# Reading a nanobody interface on an ECs1072 family phage-associated protein

The target is an ECs1072 family phage-associated protein from Enterobacterales, possibly one domain of a longer protein. The binder is a nanobody of 124 residues, numbered sequentially along the chain rather than by an antibody scheme.

Target sequence: MEVHKLRSLFTQHAKNIAMHRKWSSEGELIPTLKAWLRAEQLLRLDMLIMQYRDSHPSAWAPMRGTNALNQLVFSRTGWTLAQINQLSFDEKLLVLHQDLAEVNIQQEVLDLPETLMASLEYAKFEQEIYRIEWPPCSEKEWDPNLSEIAQGLRKPF

Starting design: QVQLQESGGGLVQAGGSLRLSCATSTHLSNISLVAWFRQAPGKEREFVAVLRLKSGRTDYANSVKNRFTISRDNAKNTVYLQMNSLKPEDTAVYYCAAKSRNGKTLLEILKFNWGQGTQVTVSS

Predicted complex (target, then binder):
Amino acid sequence: MEVHKLRSLFTQHAKNIAMHRKWSSEGELIPTLKAWLRAEQLLRLDMLIMQYRDSHPSAWAPMRGTNALNQLVFSRTGWTLAQINQLSFDEKLLVLHQDLAEVNIQQEVLDLPETLMASLEYAKFEQEIYRIEWPPCSEKEWDPNLSEIAQGLRKPF
Amino acid sequence: QVQLQESGGGLVQAGGSLRLSCATSTHLSNISLVAWFRQAPGKEREFVAVLRLKSGRTDYANSVKNRFTISRDNAKNTVYLQMNSLKPEDTAVYYCAAKSRNGKTLLEILKFNWGQGTQVTVSS
Repeated sequence: MEVHKLRSLFTQHAKNIAMHRKWSSEGELIPTLKAWLRAEQLLRLDMLIMQYRDSHPSAWAPMRGTNALNQLVFSRTGWTLAQINQLSFDEKLLVLHQDLAEVNIQQEVLDLPETLMASLEYAKFEQEIYRIEWPPCSEKEWDPNLSEIAQGLRKPF
Repeated sequence: QVQLQESGGGLVQAGGSLRLSCATSTHLSNISLVAWFRQAPGKEREFVAVLRLKSGRTDYANSVKNRFTISRDNAKNTVYLQMNSLKPEDTAVYYCAAKSRNGKTLLEILKFNWGQGTQVTVSS
């Protein structure tokens, strides 16, 4: 997939996360950075799902939404769908942690907005980042339609 | 991981000059930027200068503008801080720091990799 499409997907996740978590307060560097860090995790999930779809094309039942996520969890665990459905979204991400970490992302996809990058050149944020307490990632933060739109499986509206 | 080694610090009289060197463990093409910071005793670490290796653009703290110059030598994988017209208030431990172009995650791309520092002492 082209770099500009992945960058758009990354940015849309960051915007959605910031809105849901209210991490977009003006002038607050750390909340803004948290939204982008979590957006990277969700971009990695989308890339796994898109790779699965590309490897398993189907005209009758494209792998969509939560079903795509649950298929990845099934592929890793071999658990029943009932067991998988009892996992929270954050727990499903934990099951997939190694797969997410191993996704290769071209560095240009992860470029942040220039104003945010400039703020990070001067900030002592590194110690604060390692002390961040993360709320569990919620399914409401993840819009699975974005990757479907990017692959032409869903119209934007 | 990028490793950095500073050198060139020492004792100098006010009005003198020093050139600090920051040698990197990797080719400079693998680095997005190099910055110099300094920390005087009892004070917080402060920004001094930055060189963005792709664009060549530089920025300087107001306190060092027109006295300090950041530059590079690609063949030696080294970034320099030329410090002229030194003042006693420039006395500090100077650190170079770099951001990797080859990080696998956003956090690795954003993270500064720090050297161990070199002492600069400017006597009056």

The starting design sits on target helices and their connecting loops, and CDR3 does most of the work. Binder L106 packs on target W36, L37 and L112, while its backbone hydrogen-bonds to E40. L110 lies among target L112, M117, L120 and F125, and L107 rests on I129. Around this greasy core, L33 in CDR1, R52 in CDR2 and F112 in CDR3 all pack on target E121, with R52 adding a salt bridge. Framework F47 covers target Y122.

Structures and binding effects alike are computed here, not measured, and may be mistaken. Each variant is compared with the working design, the best predicted so far.

## 1. L33A/L110P

What if L33 in CDR1 becomes alanine while L110 in CDR3 becomes proline? The variant shows a large predicted loss, and the working design stays as it was. L33 had packed on target E121, and L110 on L112, M117, L120 and F125. The model cannot place the variant confidently, so there are no new contacts to compare. Both changes remove greasy bulk, which may be why, but the pair cannot be separated.

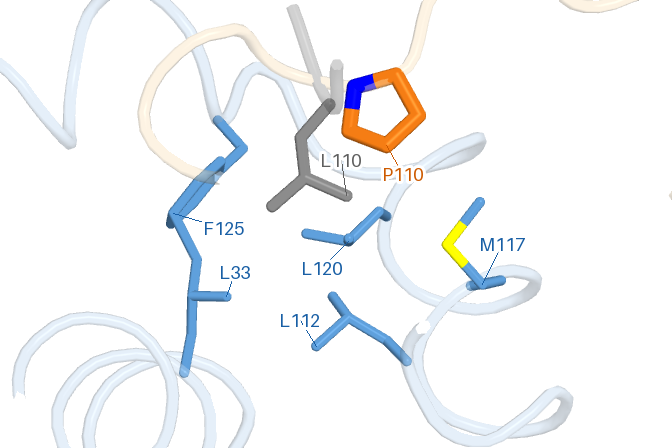
Close-up of L110P, with the old side chain gray, the new one orange, and target L33, L112, M117, L120 and F125 blue. These views use one predicted model apiece and draw its polar contacts as dashes; the text follows the consensus of the predictions, so the two can differ.

## 2. K111R

K111 lies near the end of CDR3. Does it matter if this lysine becomes arginine? Predicted affinity is essentially unchanged, and the change is not kept. The lysine only grazes target E126 and Y130, and the arginine only grazes E126. Both side chains are positively charged, so a similar result is unsurprising.

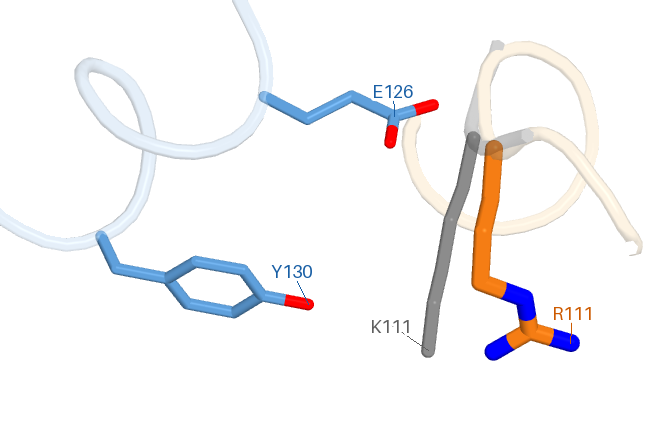
Close-up of K111R beside target E126 and Y130.

## 3. L33K/S100R/L106R/L107Y

How does the interface take three new positive charges, at 33, 100 and 106, together with a tyrosine at 107? This variant is predicted to be severely damaging, so nothing carries forward. L106 had packed on target W36, L37 and L112, L107 on I129, and L33 on E121, while S100 made only slight contact with Q107. No reliable pose emerges for the variant. Charge at 106 probably suits that greasy surface badly, though four changes came together and none can be blamed alone.

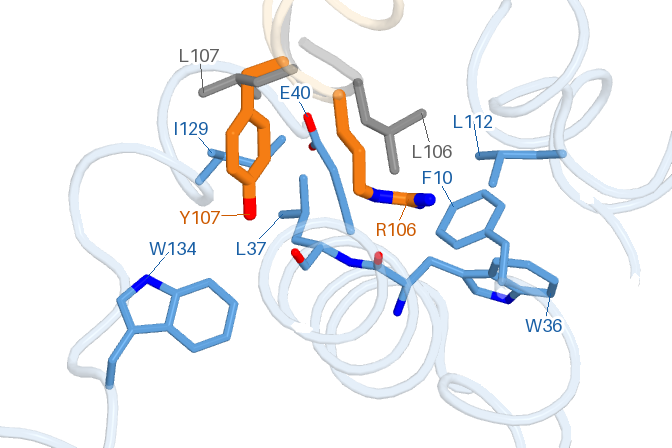
Close-up of L106R and L107Y, the variant laid onto the earlier design's pose, with target F10, W36, L37, E40, L112, I129 and W134.

## 4. K99L

K99 opens the CDR3 region. What follows if its charged side chain is exchanged for leucine? Predicted affinity increases, and K99L joins the working design. The lysine had brushed target L120 and E121; the leucine brushes L112 and L120. A greasy side chain probably suits those two leucines better. The rest of the contact list does not explain the gain: R52 now packs on target A118, but L33 loses E121, and both R101 and I109 lose Q107.

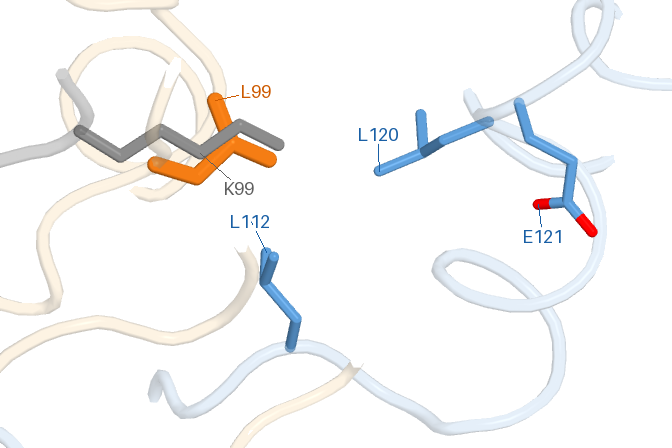
Close-up of K99L near target L112, L120 and E121.

## 5. L33S/N102L/L110I/F112K

Now four positions move at once: L33 to serine in CDR1, and N102L, L110I and F112K in CDR3. Is the exchange worthwhile? The variant shows a predicted gain, and all four changes are carried forward. S33 hydrogen-bonds to target E121 and packs on it, where L33 had only skimmed L120. I110 packs on target L33, L37, L120 and I129, in place of L112 and F125. K112 replaces a backbone bond to E126 with side-chain hydrogen bonds to the backbone of L120, E121 and A123. L102 has no steady contact, and N102 had little. Polar groups near E121 and a greasy one among the leucines look well matched, but the credit cannot be divided.

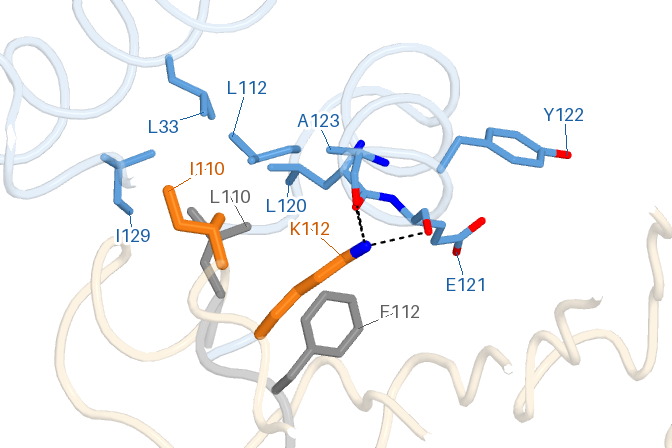
Close-up of L110I and F112K with target L33, L112, L120, E121, Y122, A123 and I129.

## 6. K112R

Would arginine do the job of the newly placed K112? K112R is predicted to diminish binding, and the lysine stays. Arginine keeps the hydrogen bonds to the backbone of target L120, E121 and A123, keeps the packing on E121, and even adds a salt bridge with E126. Against that, framework F37 no longer packs on target Y122 and A123. The larger arginine may disturb its surroundings, but the contacts do not settle the matter.

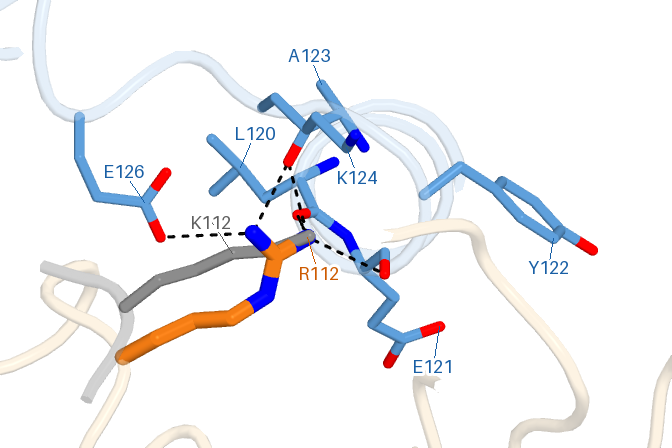
Close-up of K112R with target L120, E121, Y122, A123, K124 and E126.

## 7. L99V/I110D

Here L99 is trimmed to valine and I110 becomes aspartate. How does CDR3 cope? Predicted affinity is far lower, and the working design is unchanged. L99 had packed on target L120, and I110 on L33, L37, L120 and I129. The variant has no dependable pose. A negative charge among those greasy residues is a likely problem, though L99V came along with it and was not tested alone.

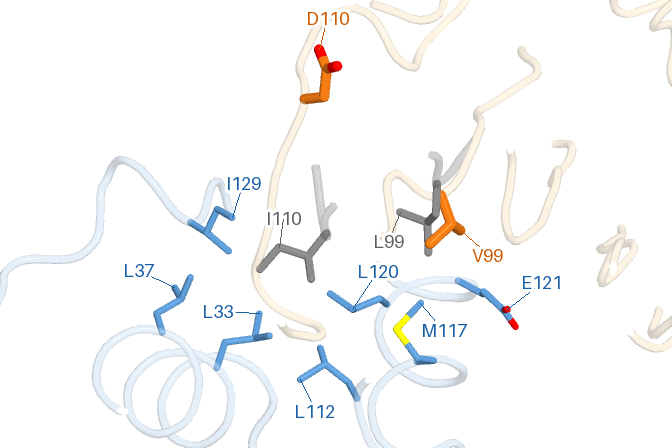
Close-up of I110D and L99V, the variant laid onto the earlier design's pose, with target L33, L37, L112, M117, L120, E121 and I129.

## 8. L99N

What if position 99 alone changes, from leucine to asparagine? There is a predicted loss, and L99 stays. The leucine packs on target L120, while the asparagine holds no steady contact, and F37 also lets go of target A123. A polar side chain probably has little to offer L120.

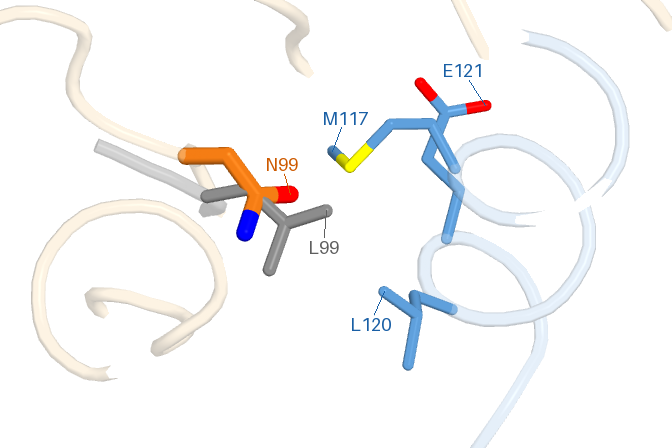
Close-up of L99N with target M117, L120 and E121.

## 9. S33T/L106A

Serine 33 gains a methyl group as threonine, and L106 shrinks to alanine. Can the interface absorb both? The variant is predicted to be highly damaging and is dropped. A106 still touches target W36, L37 and L112, but its backbone bond to E40 is gone. T33 merely grazes F125, where S33 had bonded to E121. The whole pose differs, too. Alanine offers less greasy surface than leucine, which may weaken the hold, but S33T could share the blame.

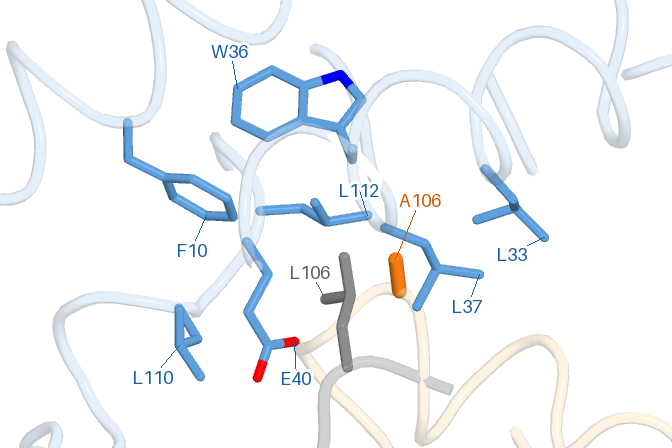
Close-up of L106A with target F10, L33, W36, L37, E40, L110 and L112.

## 10. S33I/G103P/K104R/L107I

What becomes of a variant with isoleucine at 33 in CDR1 and, in CDR3, G103P, K104R and L107I? Predicted affinity decreases sharply, so none of the four is kept. S33 had bonded to target E121, the backbone of K104 to R44, and L107 had packed on L37 and I129; G103 had no steady contact. With no trustworthy pose for the variant, the contacts cannot say which change matters. Proline's rigidity in place of flexible glycine is one possible cause.

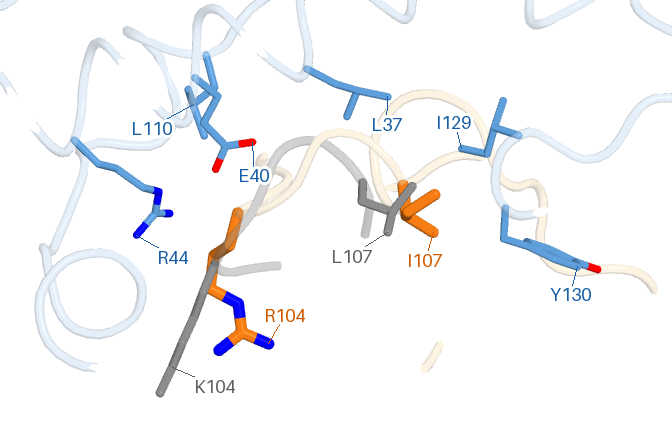
Close-up of L107I and K104R, the variant laid onto the earlier design's pose, with target L37, E40, R44, L110, I129 and Y130.

## 11. G103R/L106F

Suppose G103 becomes arginine and L106 becomes phenylalanine, still greasy but larger. Does that serve? Binding is predicted to be greatly diminished, and the working design holds. R103 gains a salt bridge with target E40 and hydrogen bonds to the backbone of L110, and new polar contacts appear from K54 to D111 and from S55 to E114. Yet F106 leaves W36 and L112 for L33, I132 and W134, keeping only L37. The pose shifts, F37 loses Y122 and A123, and K104 loses its backbone bond to R44. The bulkier ring perhaps fits less well where leucine sat, though G103R may contribute.

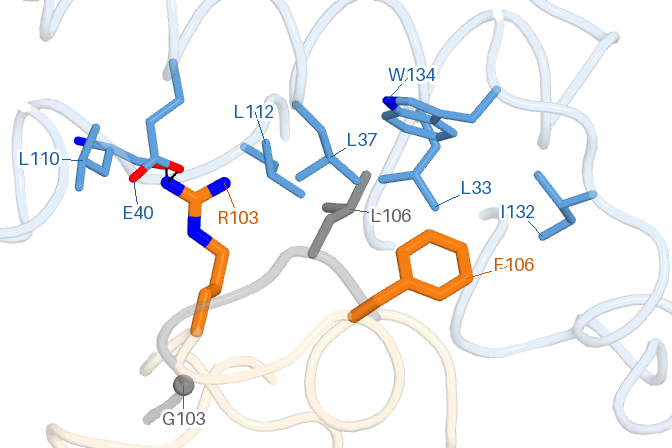
Close-up of L106F and G103R, the old binder laid onto the new pose, with target L33, L37, E40, L110, L112, I132 and W134.

## 12. S33R/D59S/I109W/I110K

This variant combines arginine at 33, serine at 59 in CDR2, and tryptophan and lysine at 109 and 110. What does the combination do? It brings a large predicted loss, and all four changes are discarded. In the working design S33 bonds to target E121, D59 bonds to Y122, I109 packs on L110, and I110 sits against L33, L37, L120 and I129. The variant cannot be positioned with confidence. Lysine's charge is a poor match for I110's greasy neighbors, but the other changes may matter as much.

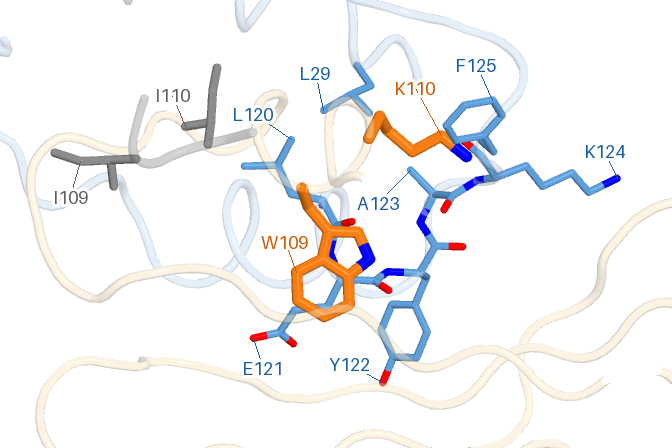
Close-up of I110K and I109W, the variant laid onto the earlier design's pose, with target L29, L120, E121, Y122, A123, K124 and F125.

## 13. R57S/K111R

K111R returns, now paired with R57S in CDR2. Does the company alter the result? The pair is predicted to boost binding, and both changes enter the working design. Neither S57 nor the arginine it replaces has a steady contact, while R111 comes only lightly against target E126 and Y130. These contacts do not explain the gain. K111R alone made no difference in the earlier background, so R57S, the pairing or the new background could be responsible.

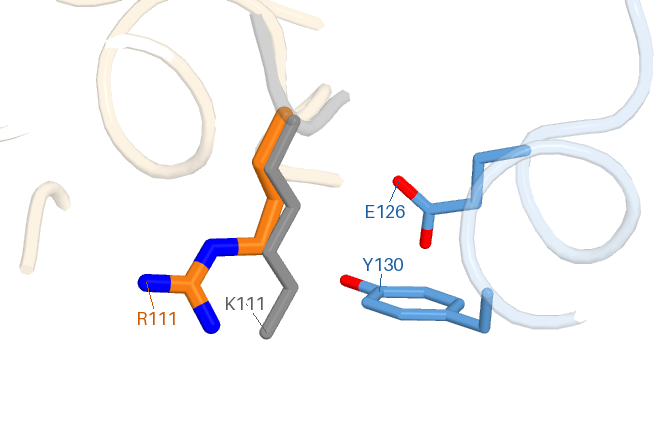
Close-up of K111R with target E126 and Y130.

## 14. S32R/L106P

Can arginine at 32 in CDR1 go together with proline at 106? Predicted affinity is much lower, and the variant is set aside. R32 does form salt bridges with target E114 and E121 and packs on M117. P106, however, touches E40 and L110 instead of W36, L37 and L112, and its backbone bond to E40 is lost. So are the backbone bonds from R101 to Q107 and from K104 to R44. The new charge pairs seem not to make up for the lost greasy packing.

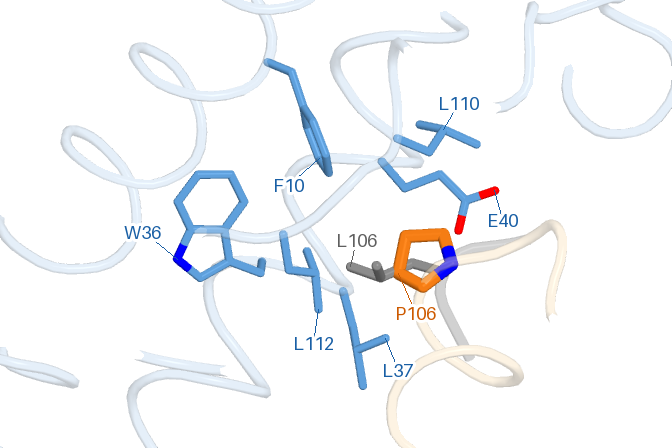
Close-up of L106P with target F10, W36, L37, E40, L110 and L112.

## 15. R101K/L106Y

R101 becomes lysine, keeping its charge, and L106 becomes tyrosine. How does this pair fare? It is predicted to be strongly damaging, and neither change is retained. R101 had reached target Q107 through its backbone, and L106 had packed on W36, L37 and L112. The variant's pose is too uncertain to read. Tyrosine is larger and more polar than leucine, a plausible handicap, but R101K is not cleared.

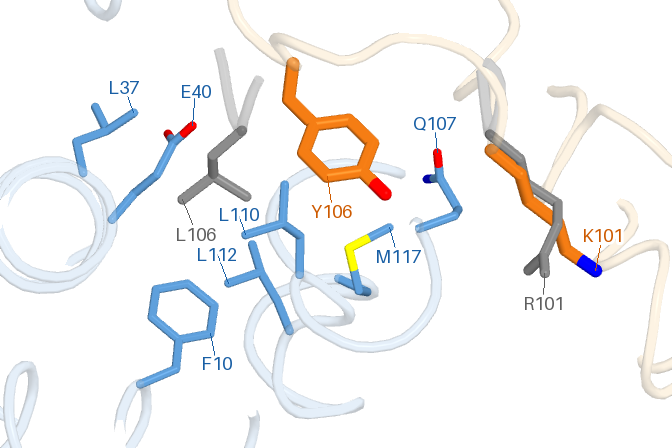
Close-up of L106Y and R101K, the variant laid onto the earlier design's pose, with target F10, L37, E40, Q107, L110, L112 and M117.

## 16. D59R/R101N/I109T/K112I

What happens when D59 turns into arginine, R101 into asparagine, I109 into threonine and K112 into isoleucine? The outcome is a large predicted loss, and the working design survives intact. R59 gives up the hydrogen bond to target Y122 and only skims S119. I112 packs on Y122, A123 and E126 but cannot replace K112's side-chain hydrogen bonds. T109 barely meets L110, while N101 packs on Q107. R52 gains a salt bridge with E114, and E44 loses one with K124. Losing polar partners at 59 and 112 probably hurts, in shares that cannot be told apart.

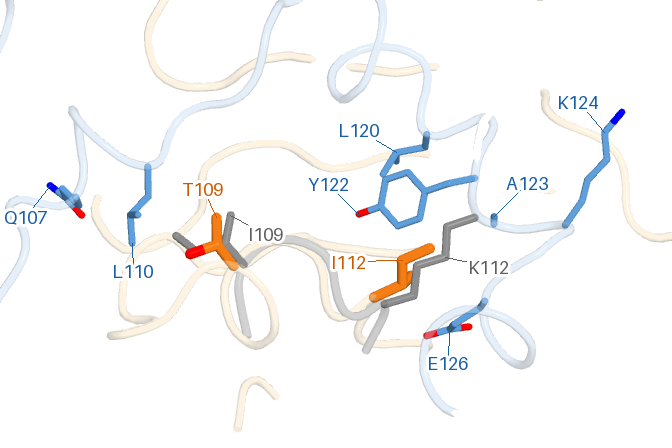
Close-up of K112I and I109T with target Q107, L110, L120, Y122, A123, K124 and E126.

## 17. A35R/L106E

What do two new charges do, arginine at 35 in CDR1 and glutamate at 106? Predicted affinity falls steeply, and the variant is rejected. A35 had only skimmed target E121, whereas L106 had packed on W36, L37 and L112. No pose can be relied on. Glutamate's negative charge suits neither that greasy surface nor nearby E40, although A35R may also do harm.

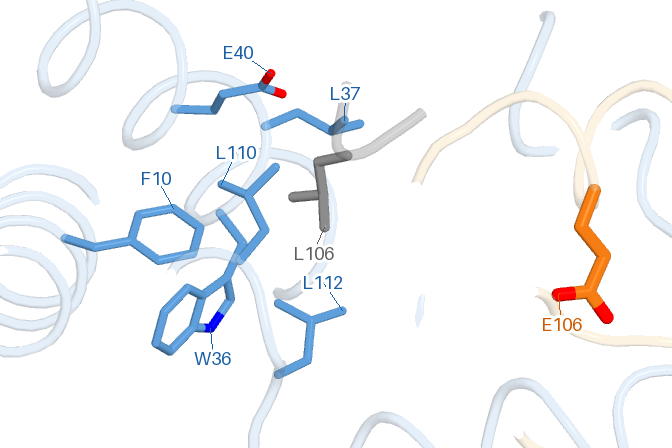
Close-up of L106E, the variant laid onto the earlier design's pose, with target F10, W36, L37, E40, L110 and L112.

## 18. L99S

Finally, position 99 is tested alone once more, this time as serine. Is a small polar side chain enough? L99S is predicted to lower affinity, and L99 is kept. The leucine packs on target L120 and E121; the serine has no steady contact. Elsewhere, E44 loses its salt bridge with K124, V50 its packing on E121, and I110 its packing on L37. As with asparagine, the loss of greasy contact is the likely reason.

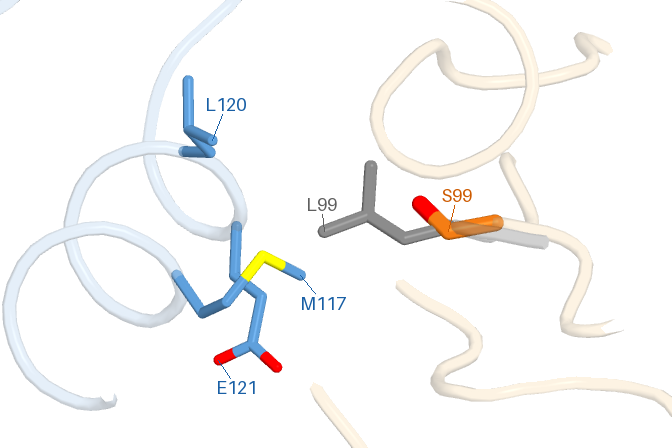
Close-up of L99S with target M117, L120 and E121.

The best design is therefore the one reached with R57S/K111R, which also carries K99L and L33S/N102L/L110I/F112K. Its predicted affinity is far higher than that of the starting design.

Final design: QVQLQESGGGLVQAGGSLRLSCATSTHLSNISSVAWFRQAPGKEREFVAVLRLKSGSTDYANSVKNRFTISRDNAKNTVYLQMNSLKPEDTAVYYCAALSRLGKTLLEIIRKNWGQGTQVTVSS

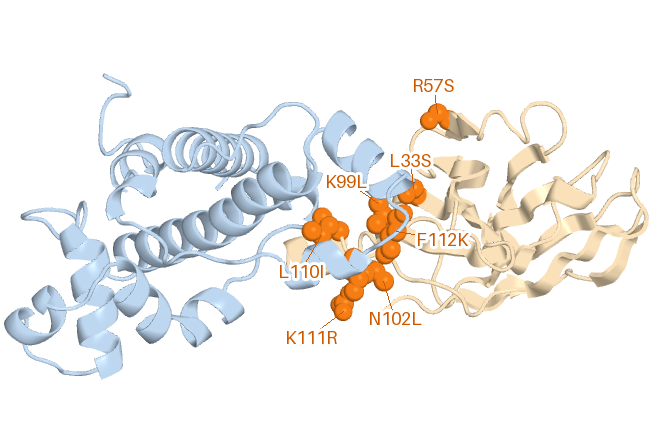
The whole final complex, with the target pale blue, the binder pale orange, and the side chains that differ from the start shown as orange spheres.

## What this target wants from a binder

The predictions favor a greasy CDR3 core with polar contacts around it. The clearest lesson is at position 99, where leucine is predicted to beat lysine, asparagine and serine, each compared in a single change. A greasy side chain facing target L120 is the one to keep.

At 106, leucine packs on target W36, L37 and L112. Arginine, alanine, phenylalanine, proline, tyrosine and glutamate all appear in variants with large predicted losses, but always beside other changes, so the case for leucine is strong without being isolated. At 110, isoleucine belongs to a predicted gain, while proline, aspartate and lysine appear only in heavy losses. A greasy side chain, free of charge, looks safest there. Leucine at 107 is also worth keeping, with the same caution.

Around target E121, the predictions favor small, polar S33 and K112, whose side chain bonds to the target's backbone. Arginine at 112 is predicted to be worse even with an added salt bridge, so more charge pairing is not automatically better. D59, which bonds to target Y122, is best left alone, since both variants that replace it lose heavily, though in company.

The gain with R57S/K111R remains unexplained, and is a reminder that a contact list does not capture everything behind a prediction.